Biochemist: What surface does the binder cover? The target is an IrrE N-terminal-like domain-containing protein from Rhodanobacteraceae, possibly just one domain of it, and the design is a 64-residue minibinder.

Target sequence: MASGLRNSFRCDPEKAFPLYQYLELELPKVWPDFYLGSKGLDEMGDDHGWTFPDKAEIWLREDVYDGLRTDRGRDRFTAAHELGHLVLHGCPLARSRRPSGELPLFRDSEWQADNFAGEFLMPVEVVRKFPDPWTLAAECVVSEQAASVRINELRRERFI

Starting binder sequence: EEEEEEEEEIRQWSLKVLANFKYRLWKEYEKAKGIKDEEEREEEQEDAKDAMENIEKFIEKLES

In silico complex, binder last:
Amino acid sequence: MASGLRNSFRCDPEKAFPLYQYLELELPKVWPDFYLGSKGLDEMGDDHGWTFPDKAEIWLREDVYDGLRTDRGRDRFTAAHELGHLVLHGCPLARSRRPSGELPLFRDSEWQADNFAGEFLMPVEVVRKFPDPWTLAAECVVSEQAASVRINELRRERFI
Amino acid sequence: EEEEEEEEEIRQWSLKVLANFKYRLWKEYEKAKGIKDEEEREEEQEDAKDAMENIEKFIEKLES
């Protein structure tokens, strides 16, 4: 059964968003202060990524960084999640933000960052074309779980 | 030249995604108007507004 979606083949598998290239090569060209780096397992522990909005920095745990570079779906999602923090939560705008490990802000910001990552890696147009988690995950190079969550969220919001 | 076209394509792709997400944030702002509890409503609206302002600054960097 062929999809009848507009532009259905513009987002073929060979053109999944090139997130590593975007963060390492393209973004620094228009945002010179931006930096993507990695840190060791000993330093980051259980944290997969850190975002420092006031410095325009994203740090990924070394295994996550390597996964991003080699197109591992889970790690691509983690990197997009950290980009979400930088983009959405980056400049404090006169609100009292307290950067500590137990801030209430983090519960809402984590949802926004996850939703951002989903939008960035699995755009609505692509999800409409491949509304099956297995196929969508393959097309967008994300985990099946991330694809399933994205599909469910978009259906709940009536975008698909 | 070929690299320049690819760079522009990647940038335009990201701009389209960001515009879509900004629209979704606006919908969250409008949806929050229906929250009965004043403190919760104001917090949700302010969070959405802050995110929209931040994403707009990011979009401006990509367009510069």

Structural biologist: Its two helices lie across a largely hydrophobic patch with charged edges. The first covers target Phe17, Tyr22, Phe116 and Phe120, and the second covers target Leu27, Trp31, Val87 and Leu88. Structures and binding changes alike are computed rather than measured, with each change reflecting how a prediction model rates the variant's interface.

Biochemist: Each trial is compared with the parent, the best design so far. What does p.Asp50Glu + p.Lys61Arg do to the starting binder?

Structural biologist: Predicted binding is essentially unchanged, so the parent stays. On the second helix, Asp50 only grazes target Leu88, and the longer Glu merely brushes target Cys91 and Arg95. Arg61 rests against target Trp31 as Lys did. Both substitutions keep their charge, and neither adds a substantial contact of its own.

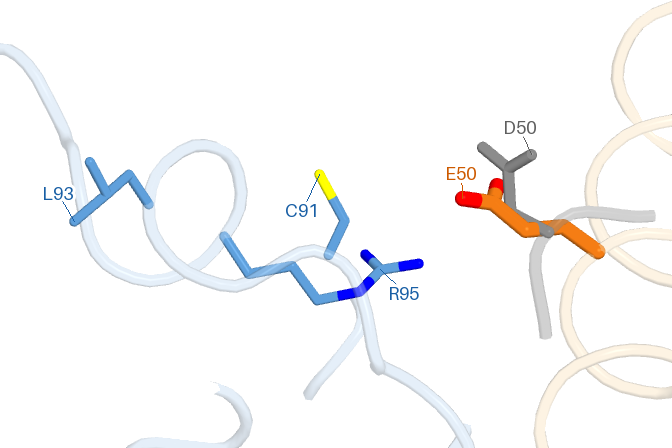
The p.Asp50Glu substitution near target Cys91, Leu93 and Arg95, with the old side chain gray, the new one orange and target residues blue. The close-ups each come from a single predicted structure, whose polar contacts are dashed; the discussion ignores those that don't recur across predictions.

Biochemist: How about p.Leu18Val + p.Asp47Thr?

Structural biologist: The variant is predicted to bind about as tightly as the parent, which is retained. On the first helix, Val18 still reaches target Phe116, so a smaller hydrophobic residue seems adequate. Binder Asp47 has no steady partner here, and Thr only skims target Arg107 and Gln112.

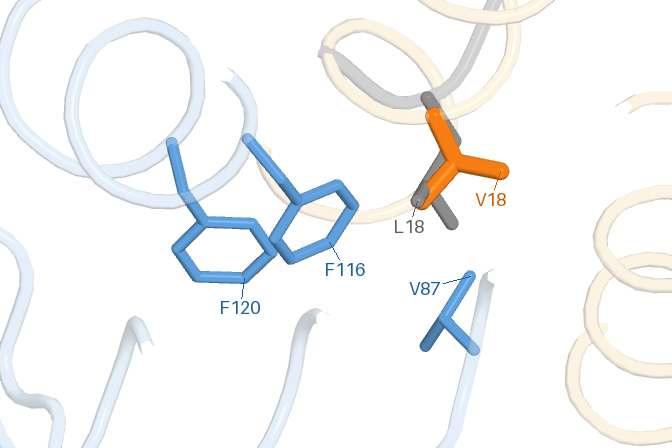
The p.Leu18Val substitution beside target Val87, Phe116 and Phe120.

Biochemist: What happens with p.Asn54His + p.Leu62Ala?

Structural biologist: Predicted binding is far weaker, and the pair is dropped. In the parent, Asn54 lies against target Leu88 and hydrogen-bonds to its backbone, while Leu62 lightly touches target Tyr22, Leu27 and Val30. The variant cannot be placed reliably, so its contacts are unknown. A ring may fit poorly at 54, or Ala may remove useful hydrophobic bulk at 62.

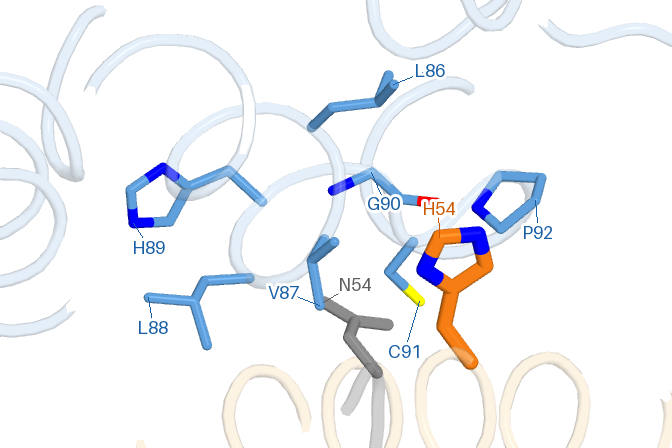
The p.Asn54His substitution by the target stretch from Leu86 to Pro92.

Biochemist: And p.Ser14Asp + p.Ala51Gly?

Structural biologist: This is expected to reduce affinity sharply, so neither is kept. Binder Ser14 sits among target Phe17, Tyr22 and Phe120, hydrogen-bonding to the tyrosine, and Ala51 touches target Leu88. Again there is no trustworthy pose. Burying a carboxylate among aromatic rings is probably costly, and glycine can destabilize a helix, so either could contribute.

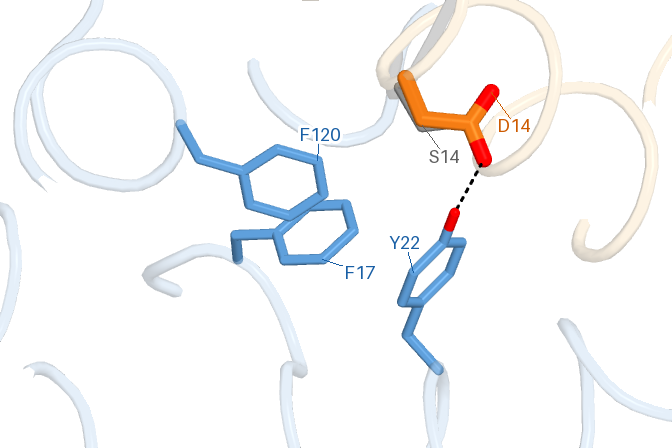
The p.Ser14Asp substitution among target Phe17, Tyr22 and Phe120.

Biochemist: What comes of p.Arg24Glu + p.Glu43Asp?

Structural biologist: The variant is predicted to bind more weakly, and the parent stands. Binder Arg24 hydrogen-bonds to target Asn115 and forms salt bridges with target Glu119 and Glu157. Glu24 loses all of these and puts a negative charge near Glu157. On the second helix, shortening Glu43 to Asp also costs a salt bridge to target Arg107, so the charge reversal may not act alone.

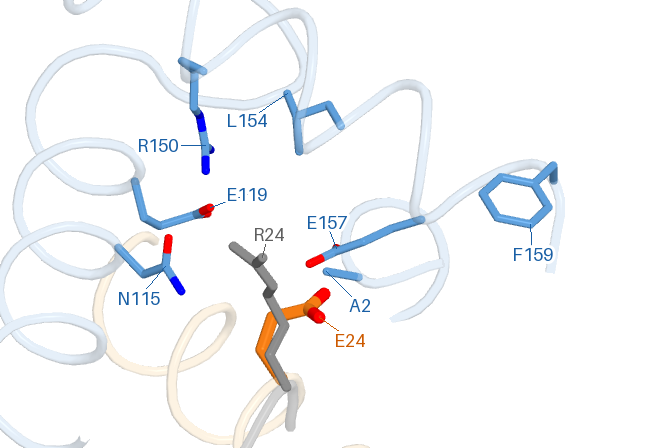
The p.Arg24Glu substitution near target Asn115, Glu119, Arg150 and Glu157.

Biochemist: How does p.Phe21His + p.Glu46Leu fare?

Structural biologist: Predicted binding hardly moves, and the parent stays. Binder Phe21 nestles against target Leu88, Asn115, Phe116 and Glu119. His gives up Leu88 but keeps the others and hydrogen-bonds to Glu119, so a polar ring appears workable. Binder position 46 has no steady target partner with either side chain.

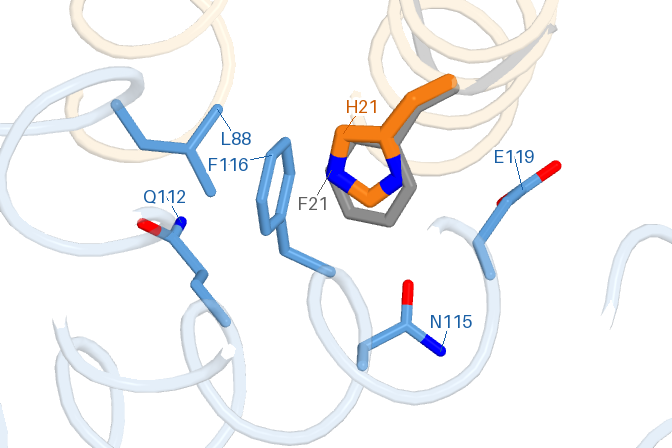
The p.Phe21His substitution near target Leu88, Asn115, Phe116 and Glu119.

Biochemist: What about p.Ser14Val + p.Ala51Met?

Structural biologist: Predicted binding is stronger, and this becomes the parent. Val14 gives up the hydrogen bond to target Tyr22 but still touches that ring, Phe17 and Phe120, a setting that plausibly suits a nonpolar side chain. Met51 keeps target Leu88 and extends to His89 and Gln112. Binder Trp13 also gains a hydrogen bond to the backbone of target Phe120, although binder Ile55 loses its contacts with target Val87. Neither substitution can be credited alone.

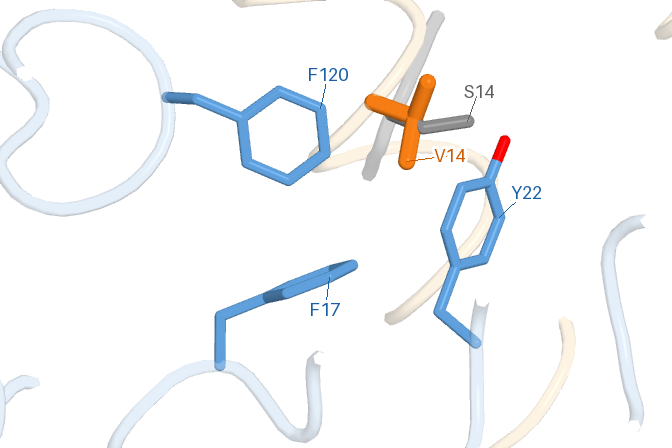
The p.Ser14Val substitution among target Phe17, Tyr22 and Phe120.

Biochemist: On that parent, what does p.Glu6Trp + p.Phe58Arg do?

Structural biologist: It is predicted to weaken binding and is set aside. Trp6 reaches target Pro18 and Glu26, where Glu had no steady contact. But binder Phe58 lies against target Leu27, Trp31 and Val87, and Arg loses Leu27 while bringing charge into that hydrophobic cluster. Binder Lys61 also leaves Trp31. Those losses seem to outweigh the new contacts.

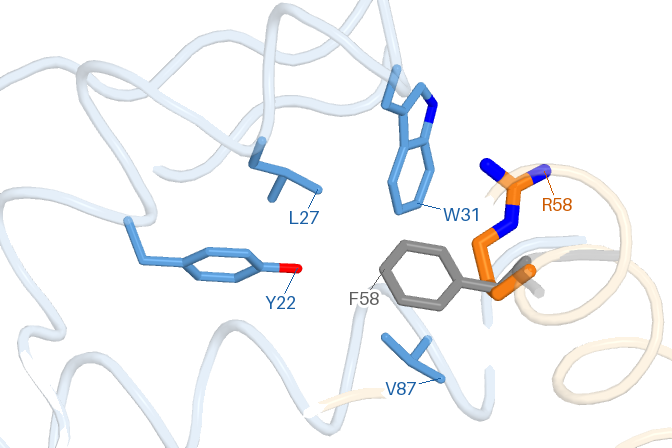
The p.Phe58Arg substitution near target Tyr22, Leu27, Trp31 and Val87.

Biochemist: What is the result of p.Glu6Lys + p.Val14Gly?

Structural biologist: The variant is predicted to bind much more weakly, so the parent remains. Lys6, like Glu, has no steady partner. Gly14 scarcely meets the three target rings that Val contacts, and binder Trp13 loses its hydrogen bond to the target backbone. The likely cause is an unfilled pocket, perhaps with a less stable helix.

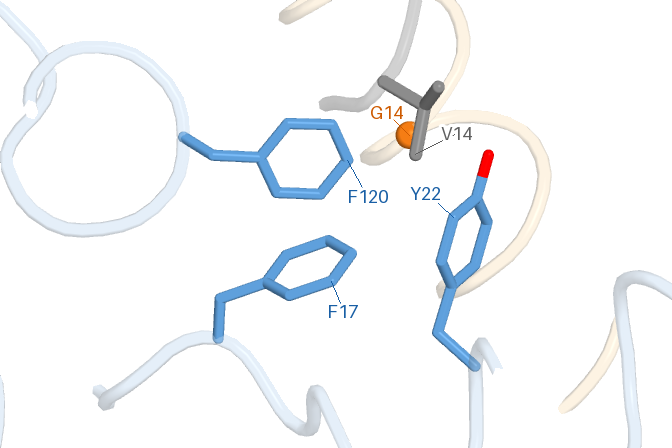
The p.Val14Gly substitution among target Phe17, Tyr22 and Phe120.

Biochemist: And p.Trp13Tyr + p.Asp47His?

Structural biologist: No real change in affinity is expected, and neither is carried forward. Like Trp, Tyr13 touches target Phe17 and Pro123 and hydrogen-bonds to the Phe120 backbone. In this parent, Asp47 has a salt bridge to target Arg107. His trades it for packing against Phe106 and Arg107 and a hydrogen bond to Gln112, apparently an even exchange.

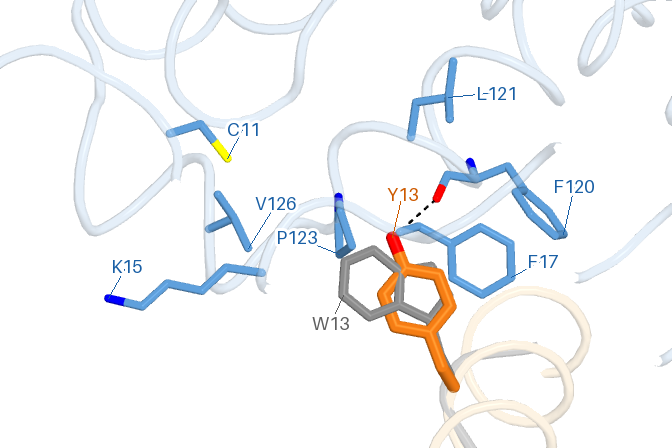
The p.Trp13Tyr substitution near target Phe17, Phe120 and Pro123.

Biochemist: Where does p.Val17Tyr + p.Asn54Gln lead?

Structural biologist: To much weaker predicted binding, so it is discarded. Binder Val17 fits against target Glu119 and Phe120, whereas Tyr makes only glancing contact, perhaps because it is too large to settle there. Gln54 still touches target Leu88 but loses the hydrogen bond to its backbone. Binder Trp13 loses its hydrogen bond too, suggesting a wider disturbance.

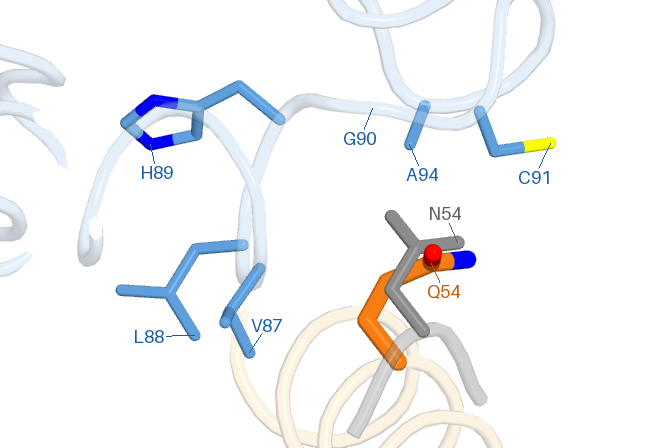
The p.Asn54Gln substitution near target Val87, Leu88, His89 and Cys91.

Biochemist: How about p.Glu5Trp + p.Asn54Glu?

Structural biologist: Predicted binding is about the same, and the parent is kept. Binder Glu5 has no steady contact, but Trp spreads over target Arg10 and the stretch from Lys15 to Pro18, hydrogen-bonding to the backbone of Lys15 and Ala16. Glu54 loses the Leu88 hydrogen bond and only brushes that region. A gain may be offsetting a loss, or Glu may simply be tolerated.

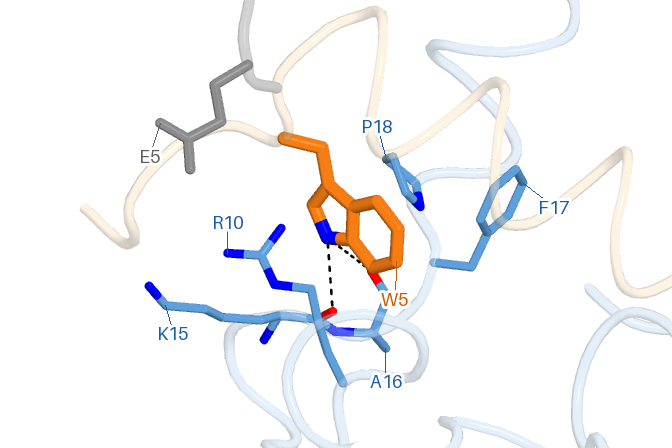
The p.Glu5Trp substitution near target Arg10, Lys15, Ala16, Phe17 and Pro18, with the old binder laid onto the new pose.

Biochemist: What does p.Asn54Ile + p.Ile55Phe give?

Structural biologist: It is expected to reduce affinity greatly and is not kept. Ile54 cannot make the side-chain hydrogen bond to target Leu88 and meets Cys91 and Ala94 instead. Phe55 keeps Leu88 and adds target Phe116, while binder Met51 loses target His89. Crowding is possible, but these contacts do not clearly explain so large a drop.

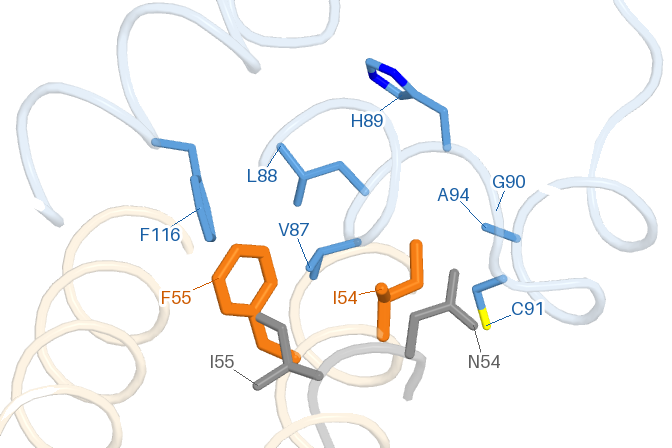
The p.Asn54Ile + p.Ile55Phe substitutions near target Leu88, Cys91, Ala94 and Phe116.

Biochemist: And p.Phe58Ala + p.Leu62Phe?

Structural biologist: Predicted binding is weaker, leaving the parent in place. Ala58 retains only target Val87, while Phe62 takes over Leu27 and Trp31, making firmer contact than Leu did. A ring one helical turn along apparently cannot replace one that touches all three.

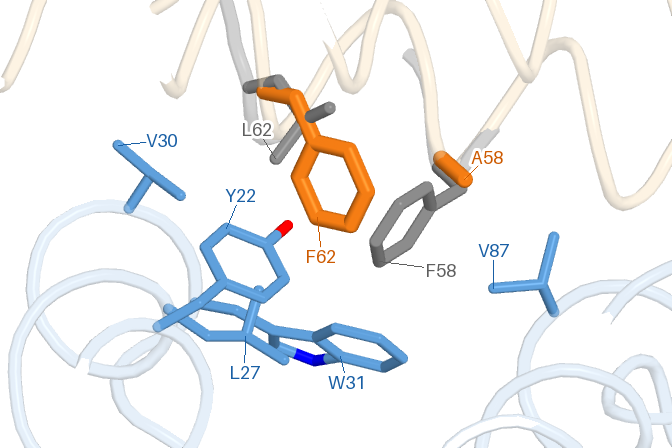
The p.Phe58Ala + p.Leu62Phe substitutions near target Leu27, Val30, Trp31 and Val87.

Biochemist: What happens with p.Phe21Arg + p.Asp47His?

Structural biologist: The pair is predicted to weaken binding severely and is dropped. No reliable pose emerges to replace Phe21's packing or Asp47's salt bridge. Since His47 is tolerated alongside Tyr13, suspicion falls on Arg21. A long, charged side chain probably suits the space by target Leu88 and Phe116 less well than the rings of Phe or His.

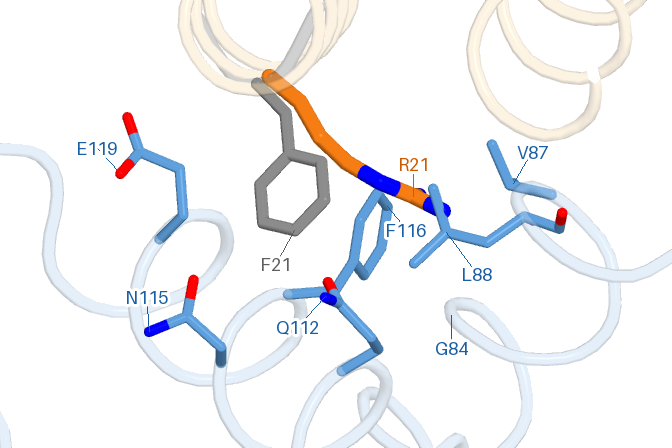
The p.Phe21Arg substitution near target Leu88, Asn115, Phe116 and Glu119, with the variant laid onto the earlier design's pose.

Biochemist: How does p.Arg24Lys + p.Glu44Thr fare?

Structural biologist: The variant is predicted to bind more tightly and becomes the parent. Lys24 keeps the hydrogen bond to target Asn115 and the salt bridge to Glu119, and now lies snugly against Glu119, though the bridge to Glu157 goes. Thr44 gives up a salt bridge to target Arg107 but still touches it and adds Phe106. Binder Asp47 gains a hydrogen bond to target Gln112. Closer packing may outweigh the lost bridges, but the two substitutions cannot be separated.

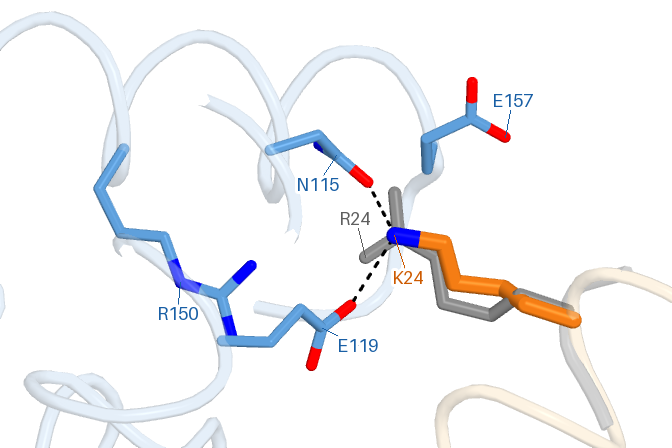
The p.Arg24Lys substitution near target Asn115, Glu119, Arg150 and Glu157.

Biochemist: Which design is best overall?

Structural biologist: That one, carrying p.Ser14Val + p.Arg24Lys + p.Glu44Thr + p.Ala51Met. Its predicted binding is far stronger than the starting design's, and its interface is modelled with confidence.

Final binder sequence: EEEEEEEEEIRQWVLKVLANFKYKLWKEYEKAKGIKDEEEREETQEDAKDMMENIEKFIEKLES

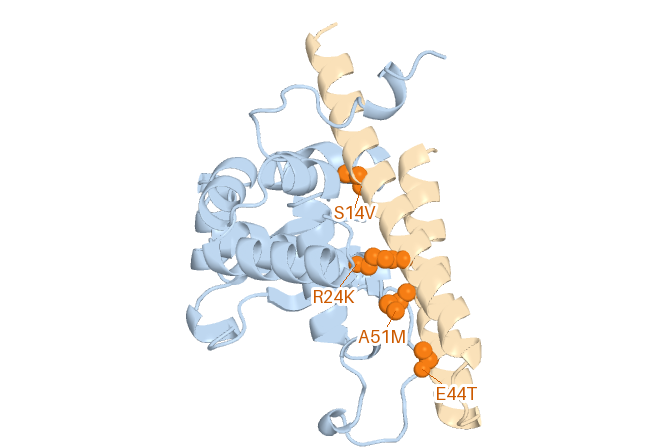
The whole final complex, with the target pale blue, the binder pale orange and side chains that differ from the start as orange spheres.

Biochemist: So what does this target want from a binder?

Structural biologist: The predictions favor well-fitted hydrophobic side chains with polar support, bearing in mind that every substitution comes paired with another. On the first helix, that means Val14 in the target's aromatic pocket, compact Val17, and Leu or Val at 18. Position 13 accepts Trp or Tyr, both able to hydrogen-bond to the target backbone, and 21 accepts Phe or His. A positive charge at 24 complements target Glu119, with Lys in the best design.

On the second helix, they favor Thr44 by target Phe106 and Arg107, Met51 and Ile55 over target Leu88, and Phe58 against target Leu27, Trp31 and Val87. Asn is the safest choice at 54, although Glu is tolerated alongside Trp5.

They argue against Asp or Gly at 14, Arg at 21, Glu at 24, and Arg or Ala at 58. Added bulk at 17 or 55 is also suspect, though each comes with a change at 54 that could account for the predicted loss.